# Fitting a helical minibinder to an exposed, mixed surface

How do you cover exposed aromatic and aliphatic side chains when charged residues and backbone polar groups lie among them? Burying the former can pay, but any polar group covered along the way needs a partner to replace water. That is the problem posed by this pyridoxamine 5'-phosphate oxidase N-terminal domain-containing protein from a Chloroflexota bacterium.

Target sequence: MTRRTIDELGDLLERPYCAVLATHWPDGSVLLSPVWHEWRDGGFNVGVPSGDVKARHLARDPRATIVVFDHSWPGRGFEVRGIARISEFDRTGVSRRLSIRYLGSKNGNAYADRVGPGLVVRLEPGTTRAWDFVDEPTPDADVAVFPSGNRQAPRHG

The starting binder has 75 residues and meets the target with two helices.

Starting binder: GDDDDDDDDDDALKLQIAETKFFIRALQGLVRELQRIRDRRANKGKSIEGIAEFIAIVERVIELLLDDLDRLKKI

Predicted starting complex, target first:
């Protein structure tokens, strides 16, 4: 595993990979949630439904961690830790933008129309880590497990 | 029907559970593919330390997600 900076892995920020958000139960243990995300203006935006468990966690304890990693070999990734802020309303259209990013224009707009704007979790980076395993020869570049465009809808029905 | 706050909370919890199940299945598939790559590398006499470390990380995440799934189902 090779240490990297987040800037060296910036192409991971540009693709709609599923991210993992870590939030805290009242007893201090961690809940991991797969989330839709975007990197914008030097931070993460995550759309969550109103009343969502992870939103309730962050309202009590705003410490959050986001991890994004490549769904193929050589397993590149990054971690961002920080203090999350929750917007009561999505006034900038983040929820719709994320729905379109992950589901495409037609399905994303239909989804956003059905569920409404929800809440936006904003995470500015406090501490960052990045890694990759690229220093080993890659056997075949086509050993990808997930194509880009990972979706909420089941693909393995 | 029209939804209200109670229906929205129940739907959000159901979505969280479904997303967690989907992610677990996806990560299990990733582990299987990485194991195939590891075996091919070992047969060629190549280093497997990096890929073994990555597999262990993904397996640990799967364990945590399974625990989360159990807790979410009890809400």
């Amino acid at each position: 595993m090779t240490r990297r900076t987040i800037d060296e892995l910036g192409d991971l920020l540009e693709r709609p990979y599923c991210a993992v958000l870590a939030t805290h139960w009242p007893d201090g243990s961690v809940l991991l949630s797969p989330v839709w995300h975007e990197w914008r203006d030097g931070g993460f935006n995550v759309g969550v439904p109103s009343g969502d468990v992870k939103a309730r966690h962050l309202a009590r304890d705003p410490r959050a961690t986001i991890v994004v990693f490549d769904h193929s070999w050589p397993g590149r990734g990054f971690e961002v830790r920080g203090i999350a802020r929750i917007s009561e309303f999505d006034r900038t259209g983040v929820s719709r933008r994320l729905s379109i990013r992950y589901l495409g224009s037609k399905n994303g707009n239909a989804y956003a129309d059905r569920v409404g704007p929800g809440l936006v979790v904003r995470l500015e980076p406090g501490t960052t880590r990045a890694w990759d395993f690229v220093d080993e020869p890659t056997p075949d570049a086509d050993v990808a497990v997930f194509p880009s465009g990972n979706r909420q809808a089941p693909r393995h029905g | 029907g029209d939804d209200d706050d109670d229906d929205d909370d129940d739907d959000a919890l159901k979505l969280q559970i479904a997303e967690t199940k989907f992610f677990i299945r996806a990560l299990q598939g990733l582990v299987r593919e990485l194991q195939r790559i590891r075996d091919r590398r070992a047969n060629k006499g190549k280093s497997i330390e990096g890929i073994a470390e990555f597999i262990a990380i993904v397996e640990r995440v799967i364990e945590l997600l399974l625990d989360d799934l159990d807790r979410l189902k009890k809400i």

All structures and binding effects here are computed, and none has been tested experimentally. Each variant is made from, and compared with, the best design so far, called the incumbent.

## 1. R71V

R71V ranks lower than the starting design. In the binder's second helix, Arg71 lies against target Trp25, forms a salt bridge with Asp27 and hydrogen-bonds to Ser29. Valine is too short and nonpolar to do all of that, which probably explains why the variant has no reliable docked arrangement.

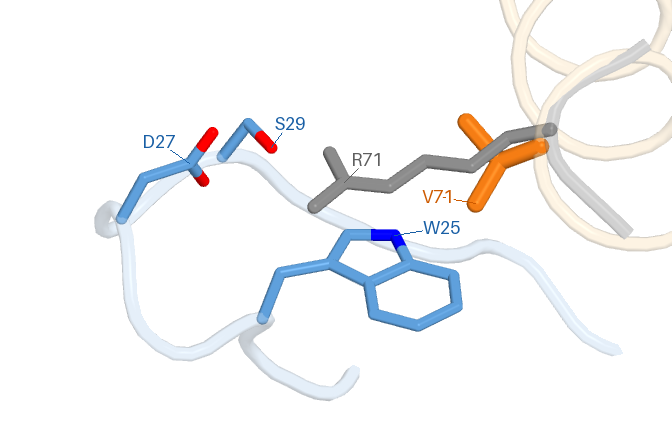
R71V overlaid on the earlier pose near Trp25, Asp27 and Ser29, with the old side chain gray, the new one orange and target residues blue. Here and below, any dashes link polar atoms that lie close in one sampled model; some don't hold up in repeat predictions, and the text doesn't count them.

## 2. L34Q

The calculation disfavors L34Q. Leu34, in the binder's first helix, only grazes target Trp73, yet with glutamine the complex becomes uncertain. A polar amide may suit the indole's neighborhood poorly, though so light a contact is thin evidence.

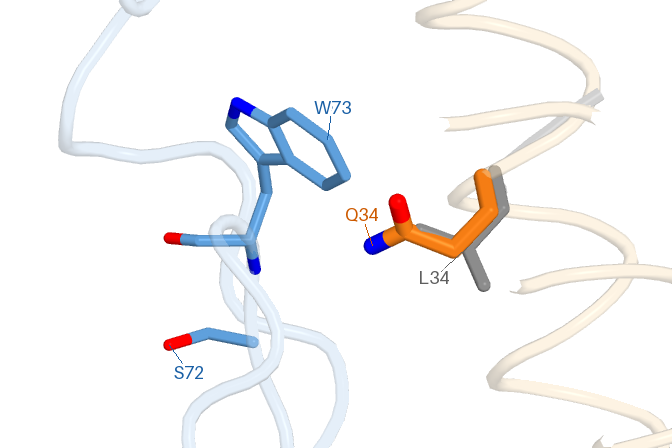
L34Q overlaid on the earlier pose beside target Ser72 and Trp73.

## 3. L15A

With L15A, the design ranks lower. Binder Leu15, in the first helix, brushes target Pro49 and Tyr111, and the alanine variant cannot be placed with confidence. Those marginal contacts do little to explain the result.

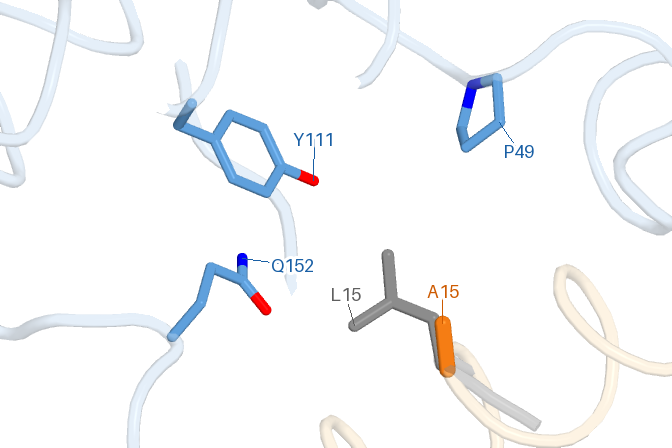
L15A overlaid on the earlier pose near target Pro49, Tyr111 and Gln152.

## 4. G29L

G29L is disfavored. Gly29, in the binder's first helix, has no consistent contact with the target, and leucine leaves the binding mode unresolved. Leucine usually suits a helix better than glycine does, and the contacts offer no reason for the drop.

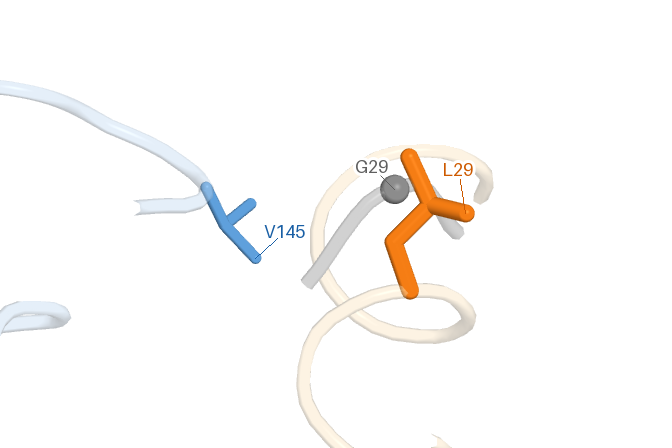
G29L with target Val145.

## 5. I37L

The I37L variant ranks below the incumbent. Binder Ile37 sits at the fringe of target Trp73, and moving its branch point leaves no dependable pose. Shape may matter here, within the binder or against the ring, but the contacts cannot say which.

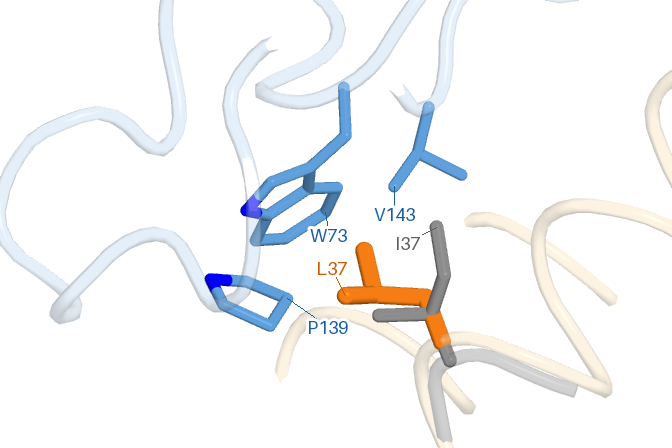
I37L overlaid on the earlier pose near target Trp73, Pro139 and Val143.

## 6. D9E

D9E ranks far higher and becomes the incumbent. Early in the binder's first helix, Asp9 just skims target Ser50 and Gly51. Glu9 rests against Gly51, and binder Ala12 now meets target Asp52. The extra methylene adds reach at the same charge, and glutamate is the better helix former, so both effects may help seat this end.

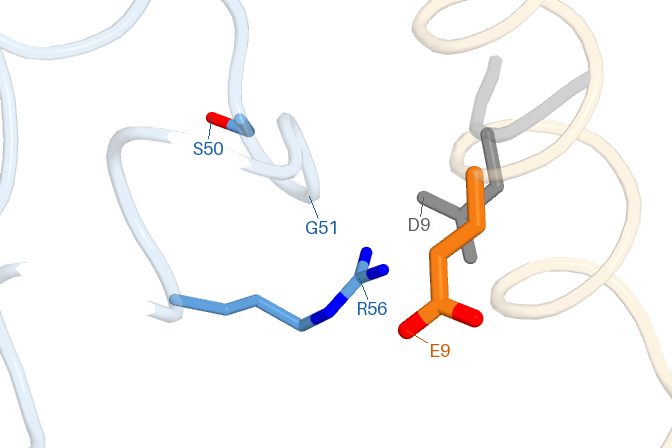
D9E with target Ser50, Gly51 and Arg56.

## 7. L72R

The calculation strongly disfavors L72R. Near the end of the binder's second helix, Leu72 covers target Trp25 and Leu31. Arginine brings a charge to this hydrophobic patch, a likely reason that no convincing complex emerges.

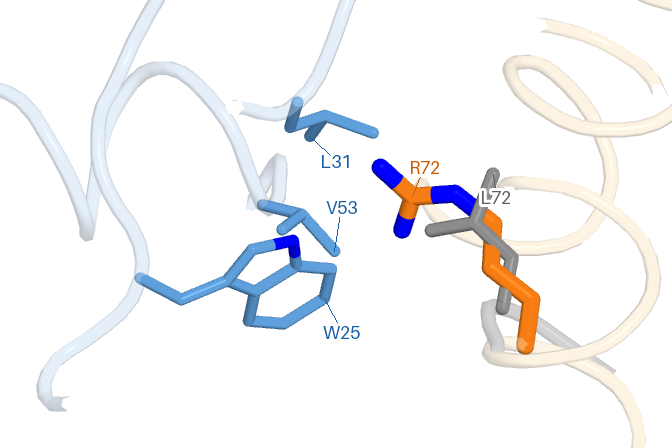
L72R overlaid on the earlier pose near target Trp25, Leu31 and Val53.

## 8. F54Y

F54Y is favored, so the incumbent now carries D9E+F54Y. In the binder's second helix, Phe54 lies against target Gly75 and Phe133. Tyrosine keeps that packing and adds a hydrogen bond to the backbone of Asp70, plausibly the source of the gain. The design improves even though binder Glu9 and Ala12 lose their contacts with Gly51 and Asp52.

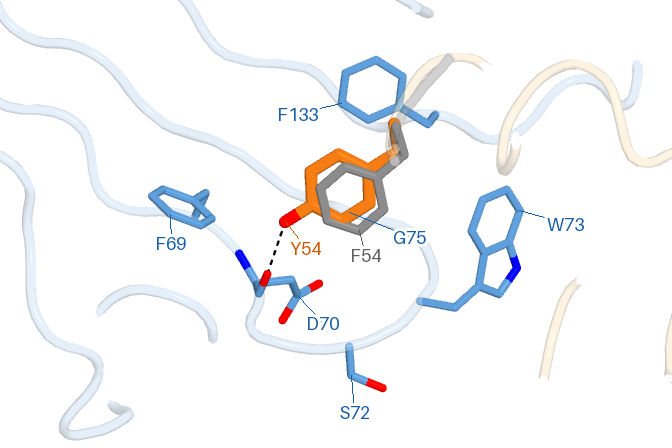
F54Y with target Phe69, Asp70, Gly75 and Phe133.

## 9. R71I

R71I ranks far lower. Isoleucine offers more hydrophobic surface than valine, but it cannot replace binder Arg71's polar bonds to target Asp27 and Ser29 either, and the docking is again uncertain. Both results suggest that a branched hydrocarbon beside Trp25 is not enough.

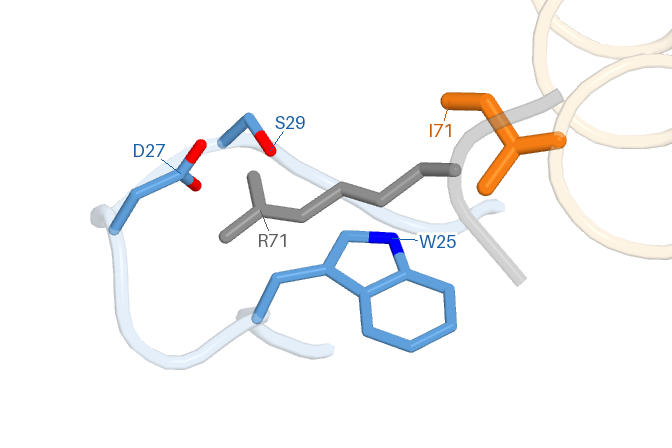
R71I with target Trp25, Asp27 and Ser29.

## 10. L34A

L34A puts the design lower in the ranking. Binder Leu34 lightly touches target Ser72 and Trp73, whereas alanine makes no steady contact. New packing between binder Ser47 and target Asp135 does not compensate. Together with the glutamine result, this suggests that position 34 needs both size and nonpolar character.

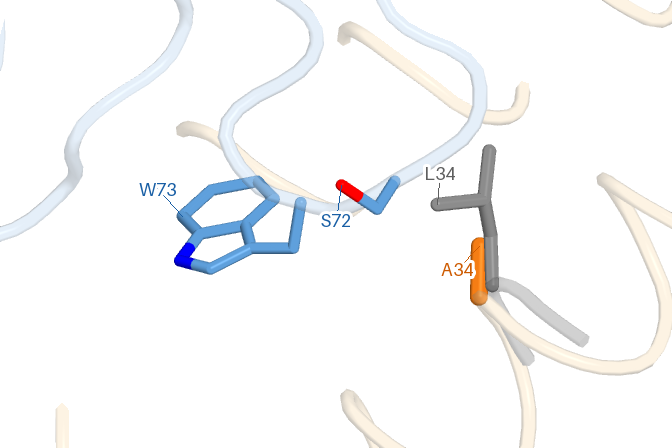
L34A with target Ser72 and Trp73.

## 11. G50R

The calculation disfavors G50R. Early in the binder's second helix, Gly50 hydrogen-bonds through its backbone to target Asp135. Arg50 instead bonds to the backbone of Asp132 and lies along Phe133 and Asp135. Binder Arg41 gains a salt bridge to Asp135, and Leu34 and Tyr54 settle against target Trp73.

However, the hydrogen bonds to Asp135 from binder Ser47 and the Glu49 backbone also disappear. Losing that arrangement seems to outweigh the new contacts, even with the like-charge approach between Glu49 and Asp135 relieved.

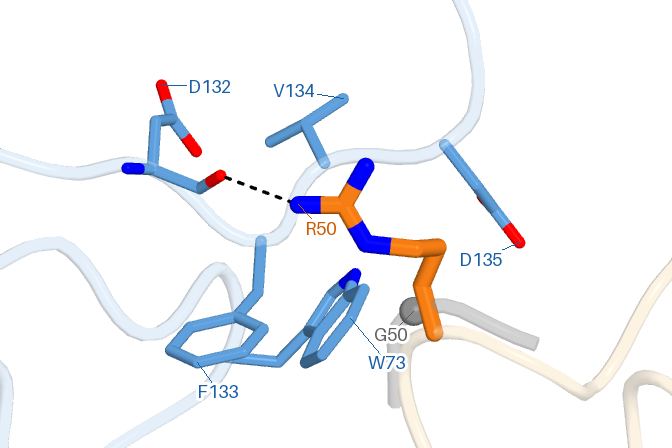
G50R with target Trp73, Asp132, Phe133 and Asp135.

## 12. E53P

E53P falls far below the incumbent in rank. Binder Glu53 lies against target Met1 and Phe133 and hydrogen-bonds to the Met1 backbone. Proline lacks both that reach and a backbone NH, so it may distort the second helix as well. The resulting pose is unreliable.

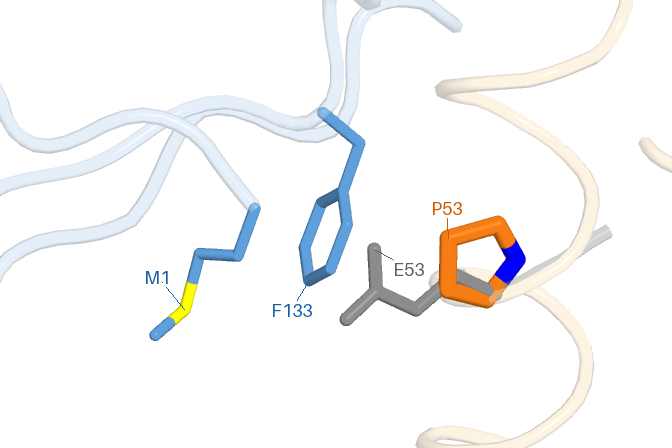
E53P overlaid on the earlier pose near target Met1 and Phe133.

## 13. E53Q

E53Q ranks about level with the incumbent, which stays in place. Binder Gln53 keeps the hydrogen bond to the target's Met1 backbone and the contact with Phe133, although it no longer packs against Met1. The negative charge appears dispensable when length and hydrogen bonding are preserved.

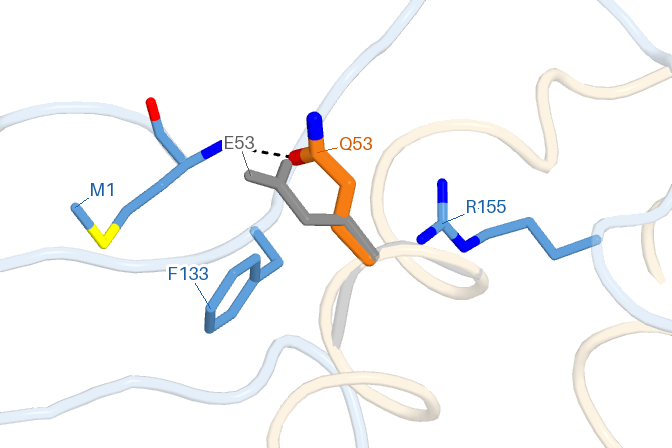
E53Q with target Met1, Phe133 and Arg155, with the old binder overlaid on the new pose.

## 14. G50F

G50F is heavily disfavored by the calculation. With a phenyl ring added where binder Gly50's backbone meets target Asp135, the binder has no well-defined placement. Arginine also ranks lower here, so bulk probably obstructs the close approach, with a rigid ring harder to accommodate than a flexible chain.

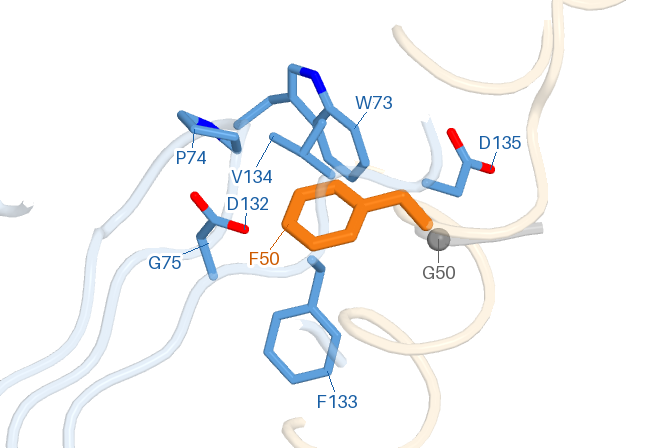
G50F overlaid on the earlier pose near target Trp73, Phe133 and Asp135.

## 15. Y54H

With Y54H, the design ranks much lower. Binder Tyr54 covers target Gly75 and Phe133 while reaching the Asp70 backbone, and histidine gives no trustworthy pose. Phenylalanine docks without any hydroxyl, so the missing hydrogen bond is unlikely to be the whole story. The smaller, more polar ring probably packs less well too.

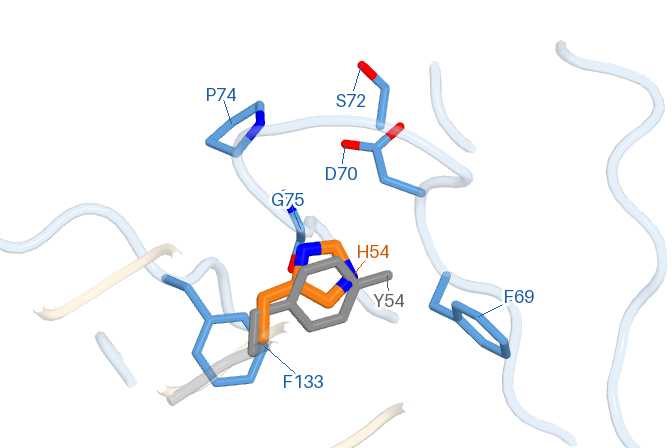
Y54H overlaid on the earlier pose near target Phe69, Asp70, Gly75 and Phe133.

## 16. Q16L

Q16L ranks higher and is kept. Gln16, in the binder's first helix, hydrogen-bonds to target Ser33 and Lys54, and leucine trades those bonds for packing against Val53. Binder Glu9 and Ala12 regain Gly51 and Asp52, and Leu34 rests on Trp73, while binder Ile75 leaves Trp25. Hydrogen bonds that compete with water may be worth less here than nonpolar burial and a better-seated helix.

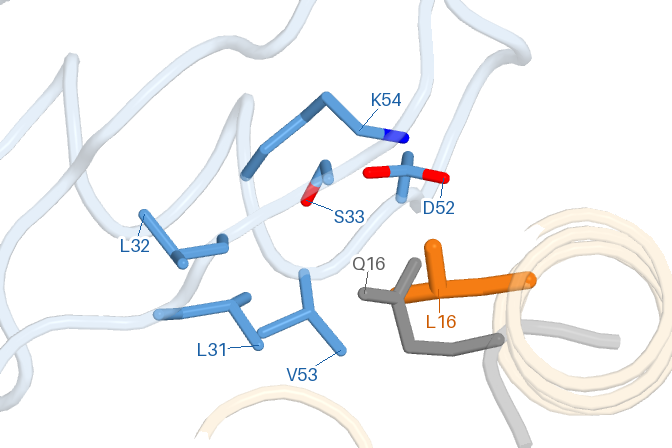
Q16L with target Ser33, Asp52, Val53 and Lys54.

## What this target wants from a binder

The best design is D9E+Q16L+F54Y. It ranks far above the start, and its predicted interface is confident.

Final binder: GDDDDDDDEDDALKLLIAETKFFIRALQGLVRELQRIRDRRANKGKSIEGIAEYIAIVERVIELLLDDLDRLKKI

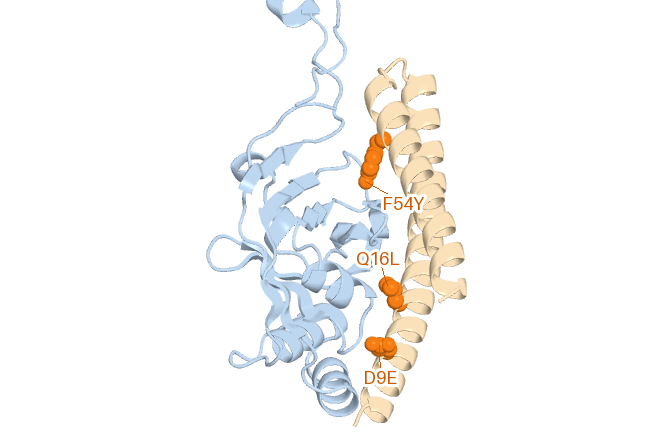
The final complex, with the target pale blue, the binder pale orange and side chains that differ from the start as orange spheres.

Along the binder's first helix, the predictions favor glutamate at 9, which in the final model meets target Gly51 and forms a salt bridge with Arg56. They favor leucine at 16 against Val53, and keeping Leu34 and Ile37 beside Trp73. Binder Phe23 covers target Cys18, Val20, Pro34, Phe69 and His71, with Leu27 and Leu30 alongside, though no variant probes these positions.

Along the second helix, they favor glycine at 50 next to target Asp135, glutamate or glutamine at 53, and tyrosine at 54 to combine ring packing with a bond to the Asp70 backbone. Arg71 suits the mixed Trp25, Asp27 and Ser29 site, while Leu72 suits Trp25 and Leu31. Binder Leu64, Leu65 and Asp68, also never varied, engage target Leu31 and Leu32.

The predictions argue against bulk at 50, proline at 53, histidine at 54, branched hydrocarbons at 71, arginine at 72, and a small or polar residue at 34. They also favor leaving Leu15 and Gly29 alone, even though these residues have little or no contact with the target.